Side-chain replacements in a minibinder against an Actinomadura DUF6247 protein

The target is a DUF6247 family protein from Actinomadura.

Target sequence: MSVQPLHQEPDPRDPQVIVDSLPEGERDFFLAQYMERAHAAADDLTGYKALQRFLNVWSIRARTQRPSSKEIQDRIQEIRAGAPAVPIEEVIAQQLGISRADAASWWRQKVEQATEGR

Starting binder sequence: MTEAELLKMVAELIEMISNPDVELDDIEDKAKEIMEEYKKLPKKEPQFEALFALLMVKAFKAIEELKNN

In silico complex, binder last:
Amino acid sequence: MSVQPLHQEPDPRDPQVIVDSLPEGERDFFLAQYMERAHAAADDLTGYKALQRFLNVWSIRARTQRPSSKEIQDRIQEIRAGAPAVPIEEVIAQQLGISRADAASWWRQKVEQATEGR
Amino acid sequence: MTEAELLKMVAELIEMISNPDVELDDIEDKAKEIMEEYKKLPKKEPQFEALFALLMVKAFKAIEELKNN
């Protein structure tokens, strides 16, 4: 993108924001799907709701942070070289914006759910 | 399964979350499989657990957003 971004917070459902966030190999597919749904919405107002849902779902998938296999392997090598560890509770508390005690409970529940099914 | 192999499974989960062709049920099944394998690890180094937890928290947050879409 050659245009300077606005100072306002970007709308994550903006098709341009979505396409800029996607891996290069997925951009053409997204744009083709977007064009198809935009044309449908122009022809029939009931298509506008479908277009909104399409953009919402893609915004979520585009915003998901994706470390590459190389990045993960590099982190594994750092760990083997003795990089210091942060306690799990602190990691989770920071990510979820909750207390360390609540983070410990959250993690325990996720571990327990793995064998109980749902 | 080794800690490194489990982290590769987490990377696969993150790719599945980002792939529009992958169904939510399959994403949830993969996450469950990863947590089951994590539970089975006989010894968990603290550095591994920190990285694993970081990645899994991000994955679970994204899964919840997809569920509440």

All structures and outcomes described here come from computational predictions assessed at the binding interface, and none is measured.

The first design puts aspartate in place of Ser18 in binder helix 1, and predicted affinity is higher. Serine hydrogen bonds to target Arg66, whereas aspartate forms salt bridges with both Arg66 and Arg61. A negative charge probably suits this basic patch better than a neutral hydroxyl. Binder Pro20 also gains contacts with target Arg53 and Phe54, as does binder Leu55 with target Pro67. This becomes the parent sequence, the best so far and the base for further replacements.

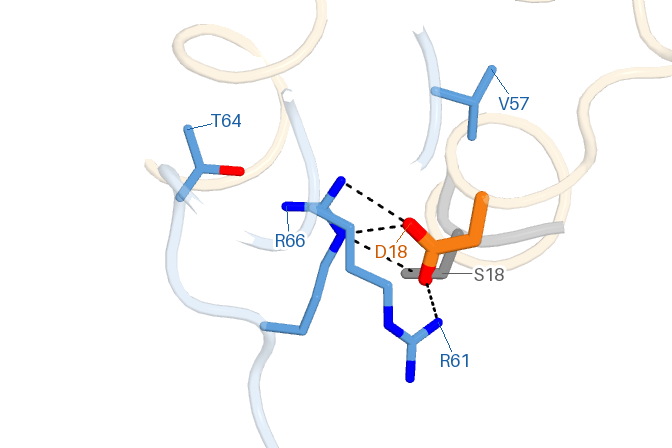
Aspartate (orange) in place of binder Ser18 (gray), with target Val57, Arg61, Thr64 and Arg66 in blue. In every panel, a dashed line is a polar contact in that particular model; some don't hold up in repeat predictions, and the text doesn't count them.

Methionine in place of Ile14, also in helix 1, leaves predicted affinity about the same. Isoleucine rests against target Pro67, while methionine lies against target Arg66 instead. Small gains and losses occur elsewhere too, so this looks like an even exchange. The parent sequence keeps Ile14.

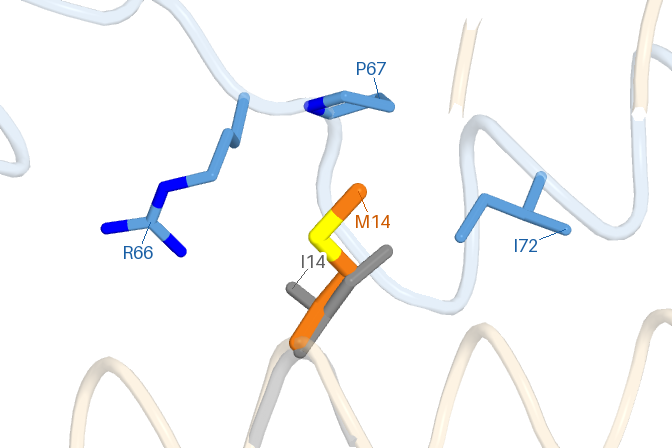
Methionine in place of binder Ile14, with target Arg66, Pro67 and Ile72.

Aspartate in place of loop residue Asn19, together with glutamate in place of Ala62 in helix 3, is computed to be unfavorable. Position 19 only grazes the target in either form. Glu62 adds packing against target Ile60 and Arg66 and a salt bridge to that arginine, but binder Asp18, Glu49 and Val57 lose their packing against target Arg66, Ile88 and Ile92, respectively. Those losses may outweigh the new bridge, though neither replacement can be blamed alone. Both are dropped.

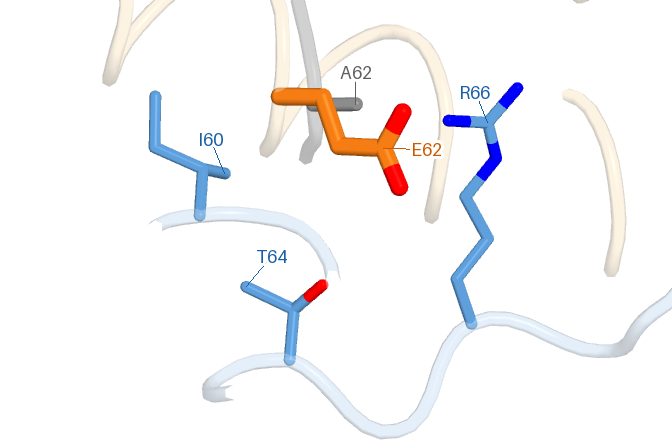
Glutamate in place of binder Ala62, with target Ile60, Thr64 and Arg66.

With aspartate in place of loop residue Pro20 and isoleucine in place of Glu36 in helix 2, predicted affinity is essentially unchanged. Asp20 keeps the proline's contacts and adds a salt bridge to target Arg37. Ile36 extends the contact at target Ala114 to Thr115 and Glu116, while binder Lys39 loses its packing on Thr115. The contacts do not explain why these additions bring no benefit, and the parent sequence stands.

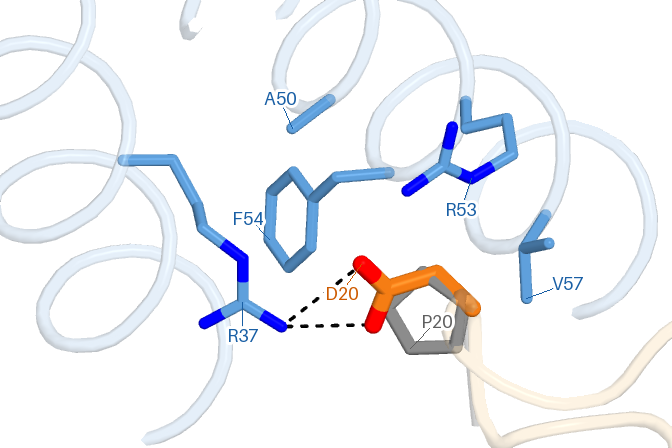
Aspartate in place of binder Pro20, with target Arg37, Ala50, Arg53, Phe54 and Val57.

The next design has leucine in place of Met35 in helix 2 and threonine in place of Leu51 in helix 3, and its predicted affinity is lower. Methionine reaches across target Trp107, Lys110, Val111 and Ala114, but the shorter, branched leucine reaches only Ala114. Thr51 stays against target Arg75 and Ile79 and adds a hydrogen bond to the arginine. Lost packing around Trp107 is a plausible cause, although the paired change cannot establish it. Neither replacement is kept.

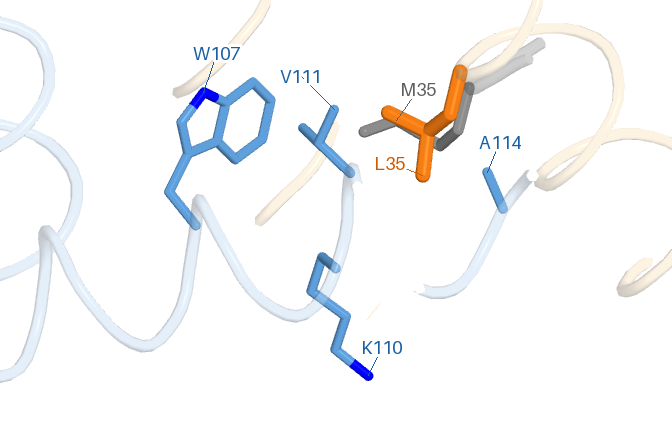
Leucine in place of binder Met35, with target Trp107, Lys110, Val111 and Ala114.

Threonine in place of Asn69, at the binder's C terminus, is computed to be neutral. Both side chains sit against target Asn56, and threonine also hydrogen bonds to it. A bond at a chain end may be worth little, since termini tend to be mobile and water competes for the same groups. Asn69 stays.

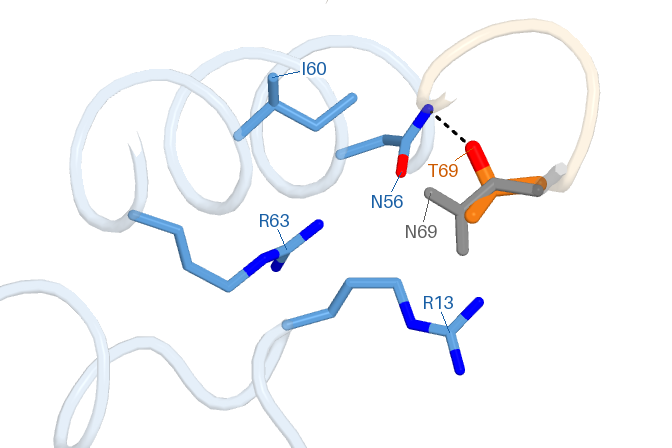
Threonine in place of binder Asn69, with target Arg13, Asn56, Ile60 and Arg63.

Tyrosine in place of Ile14 in helix 1 is computed to be favorable. It lies against target Arg66 and Pro67 together, where isoleucine reaches only the proline and methionine only the arginine. The broad aromatic ring probably helps by spanning both. Binder Pro20 also gains packing against target Arg53. Tyr14 joins Asp18 in the parent sequence.

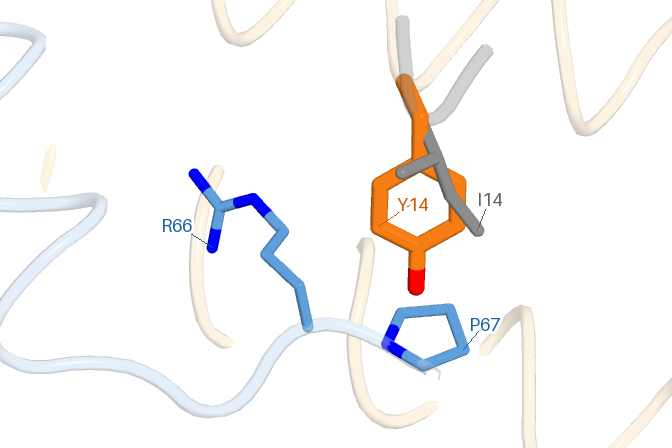
Tyrosine in place of binder Ile14, with target Arg66 and Pro67.

Glutamate in place of Gln47 in helix 3, combined with glutamine in place of the terminal Asn69, gives lower predicted affinity. Glu47 holds on to target Ile79 but loses Ala85. In the current parent sequence, Asn69 hydrogen bonds to target Arg13, and glutamine trades that bond for packing against target Asn56. Either loss could contribute, and the pair is discarded.

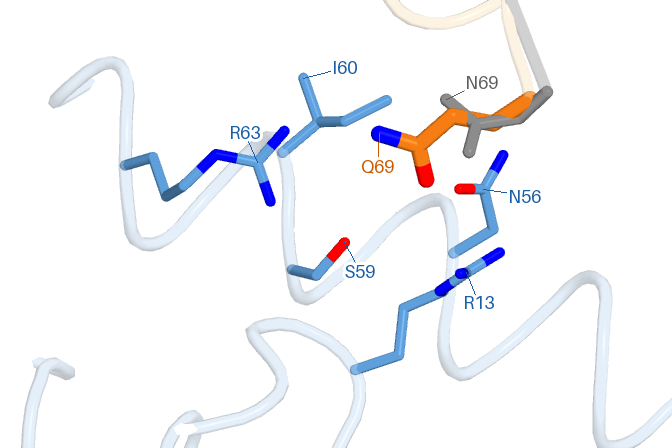
Glutamine in place of binder Asn69, with target Arg13, Asn56, Ser59, Ile60 and Arg63.

With tryptophan in place of Glu65 in helix 3, predicted affinity is much lower. Glutamate lies against target Ile60 and forms a salt bridge with target Arg63. Tryptophan touches a wider area, covering target Arg13, Asn56, Ser59 and Ile60, but cannot supply the charge. Other contacts shift too, and binder Asp18 loses its bridge to target Arg61. The bulky ring seems to disturb its surroundings as well as removing a charge pair, and Glu65 is retained.

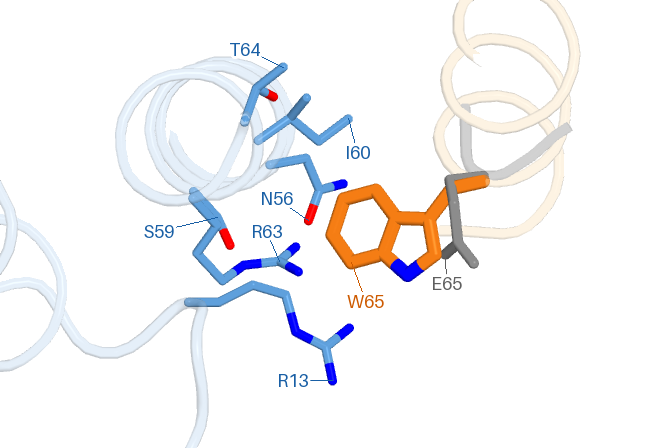
Tryptophan in place of binder Glu65, with target Arg13, Asn56, Ser59, Ile60, Arg63 and Thr64.

Valine in place of the same Glu65 is computed to be unfavorable. It fits against target Ile60 and Thr64 with no changes elsewhere, but the bridge to target Arg63 is again absent. This suggests that bulk is only part of tryptophan's problem. The parent sequence is unchanged.

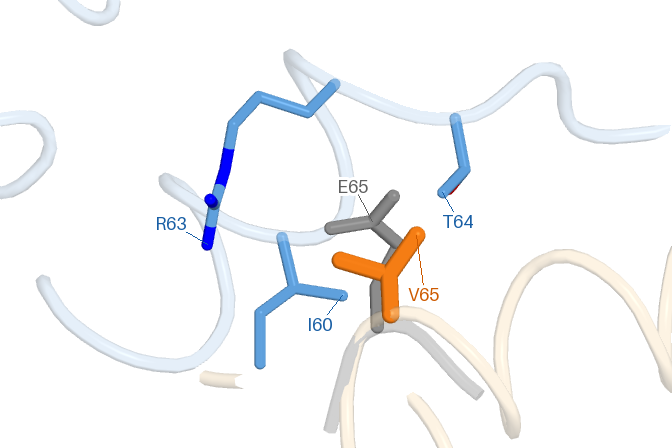
Valine in place of binder Glu65, with target Ile60, Arg63 and Thr64.

Tyrosine in place of Lys32 in helix 2 makes no appreciable difference to predicted affinity. Lysine only brushes the target's C-terminal stretch, while tyrosine hydrogen bonds to target Lys110 and Gln113 and rests on Gln113 and Ala114. The cost of taking these polar groups out of water may cancel the gain. The replacement is not carried forward.

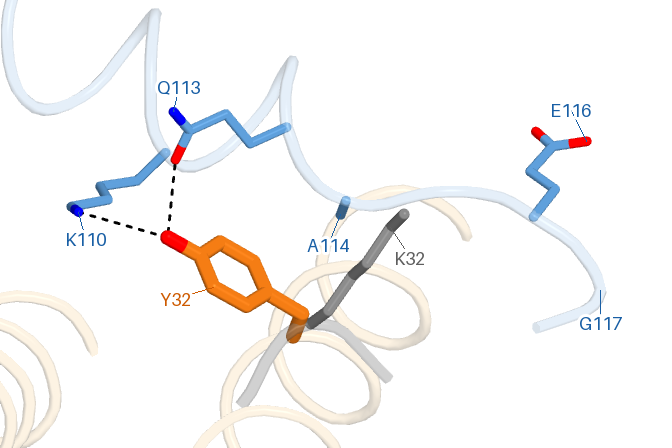
Tyrosine in place of binder Lys32, with target Lys110, Gln113, Ala114, Glu116 and Gly117.

Tryptophan in place of Ile17 in helix 1 is computed to be strongly unfavorable. Isoleucine makes only glancing contact with target Val57 and Arg66. Tryptophan settles against Arg66, but nearby binder Pro20 loses its packing on target Arg53 and Val57. One reading is that the ring fits only by displacing the neighboring binder loop. Ile17 stays.

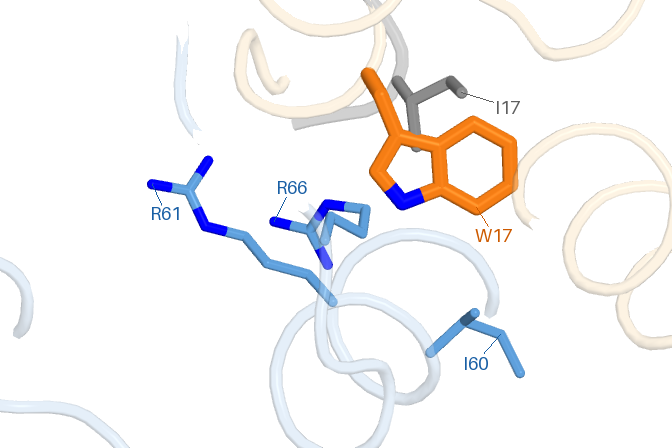
Tryptophan in place of binder Ile17, with the old binder overlaid on the new pose beside target Ile60, Arg61 and Arg66.

Histidine in place of Glu65 in helix 3 lowers predicted affinity. It preserves the contact with target Ile60 but makes no salt bridge to target Arg63. Tryptophan, valine and histidine differ widely in size and polarity, yet all lose this bridge and all fare worse, which points to the negative charge as the useful feature. The parent sequence keeps its glutamate.

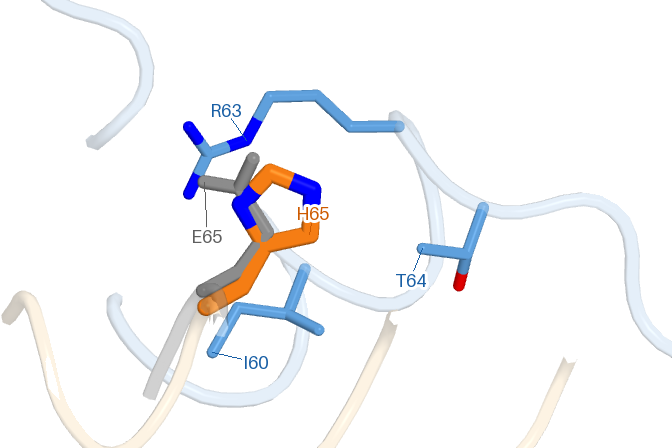
Histidine in place of binder Glu65, with target Ile60, Arg63 and Thr64.

Another design combines lysine in place of Ala11 in helix 1 with aspartate in place of Ala62 in helix 3, and predicted affinity is higher. Ala11 has no consistent target contact, and Lys11 merely skims target Ser69, Ile72 and Gln73. Asp62 turns alanine's marginal contacts into packing against target Ile60 and Arg66, a hydrogen bond to Thr64 and a salt bridge to Arg66. Binder Tyr14 and Ile17 gain contacts with that arginine too, and binder Asp21 pairs with target Arg37, although binder Asp18 loses its bridge to target Arg61.

The contacts suggest a role for Asp62, whose bond to Thr64 is missing with the longer glutamate tried earlier. However, each acid comes with a different second replacement, so its own effect is not isolated. Both Lys11 and Asp62 enter the parent sequence.

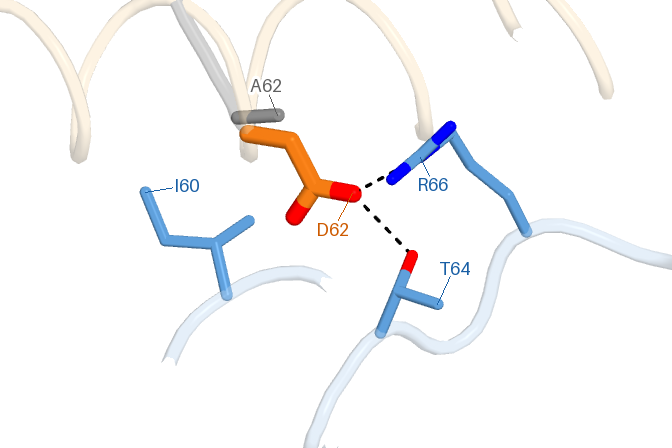
Aspartate in place of binder Ala62, with target Ile60, Thr64 and Arg66.

Asparagine in place of Gln47 in helix 3 is computed to be unfavorable. The shorter amide still meets target Ile79 and Ala85, and even adds a hydrogen bond to the backbone of target Ala83. Farther away, binder Lys39 gains a hydrogen bond to target Thr115 and binder Asp62 loses packing against target Arg66. These contacts offer no clear explanation, and Gln47 remains.

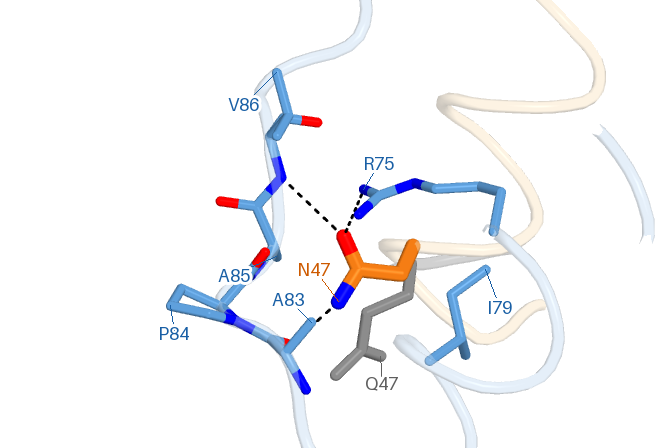
Asparagine in place of binder Gln47, with target Arg75, Ile79, Ala83, Pro84, Ala85 and Val86.

With leucine in place of Lys11 in helix 1 and lysine in place of Gln47 in helix 3, predicted affinity is much lower. Leu11 gains packing against target Ile72, and Lys47 keeps glutamine's contacts while hydrogen bonding to the backbone of target Ile79. The backbone of binder Tyr14, however, loses its hydrogen bond to target Arg66. That hardly accounts for so large a drop, and the two replacements cannot be separated. Neither is adopted.

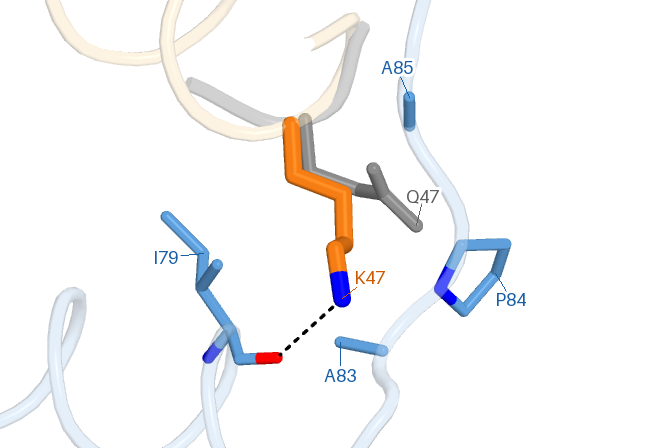
Lysine in place of binder Gln47, with target Ile79, Ala83, Pro84 and Ala85.

The best design overall carries Lys11, Tyr14, Asp18 and Asp62. Its predicted affinity is much higher than that of the starting binder, and its interface is modelled with confidence.

Final binder sequence: MTEAELLKMVKELYEMIDNPDVELDDIEDKAKEIMEEYKKLPKKEPQFEALFALLMVKAFKDIEELKNN

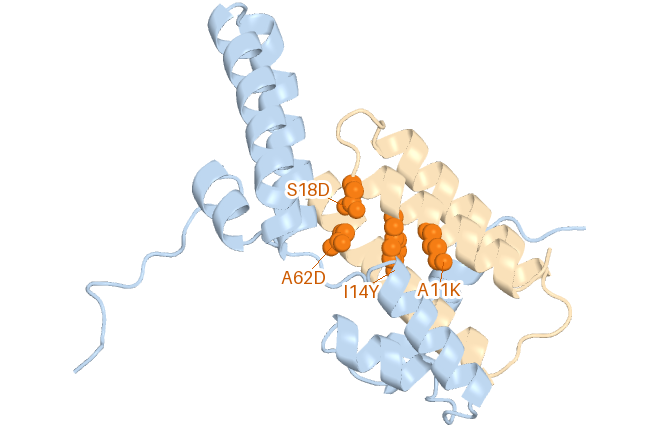
The whole final complex, with the target in pale blue, the binder in pale orange and the side chains that differ from the start as orange spheres.

Against this target, the predictions favor acidic side chains facing the arginine-rich patch: binder Asp18 and Asp62 at target Arg66, and binder Glu65 at target Arg63. Single replacements support positions 18 and 65, while Asp62 is supported only together with Lys11. At binder position 14 they favor tyrosine, which is broad enough to cover target Arg66 and Pro67.

The rest of the modelled interface relies heavily on nonpolar packing. Binder Met35, Tyr38, Phe52, Ala53 and Met56 gather around target Trp107, binder Val57 and Phe60 meet target Trp106, and binder Leu51 rests on target Ile79. Most of these are never varied, so the case for keeping them hydrophobic is structural. At binder position 47, every design that replaces glutamine fares worse.

The predictions argue against removing the charge at binder position 65, putting tryptophan at 17 or 65, and shortening Met35 and Leu51 together. Extra contacts at binder positions 20, 32, 36 and 69 bring no computed gain, so a new contact alone is a weak reason to keep a replacement.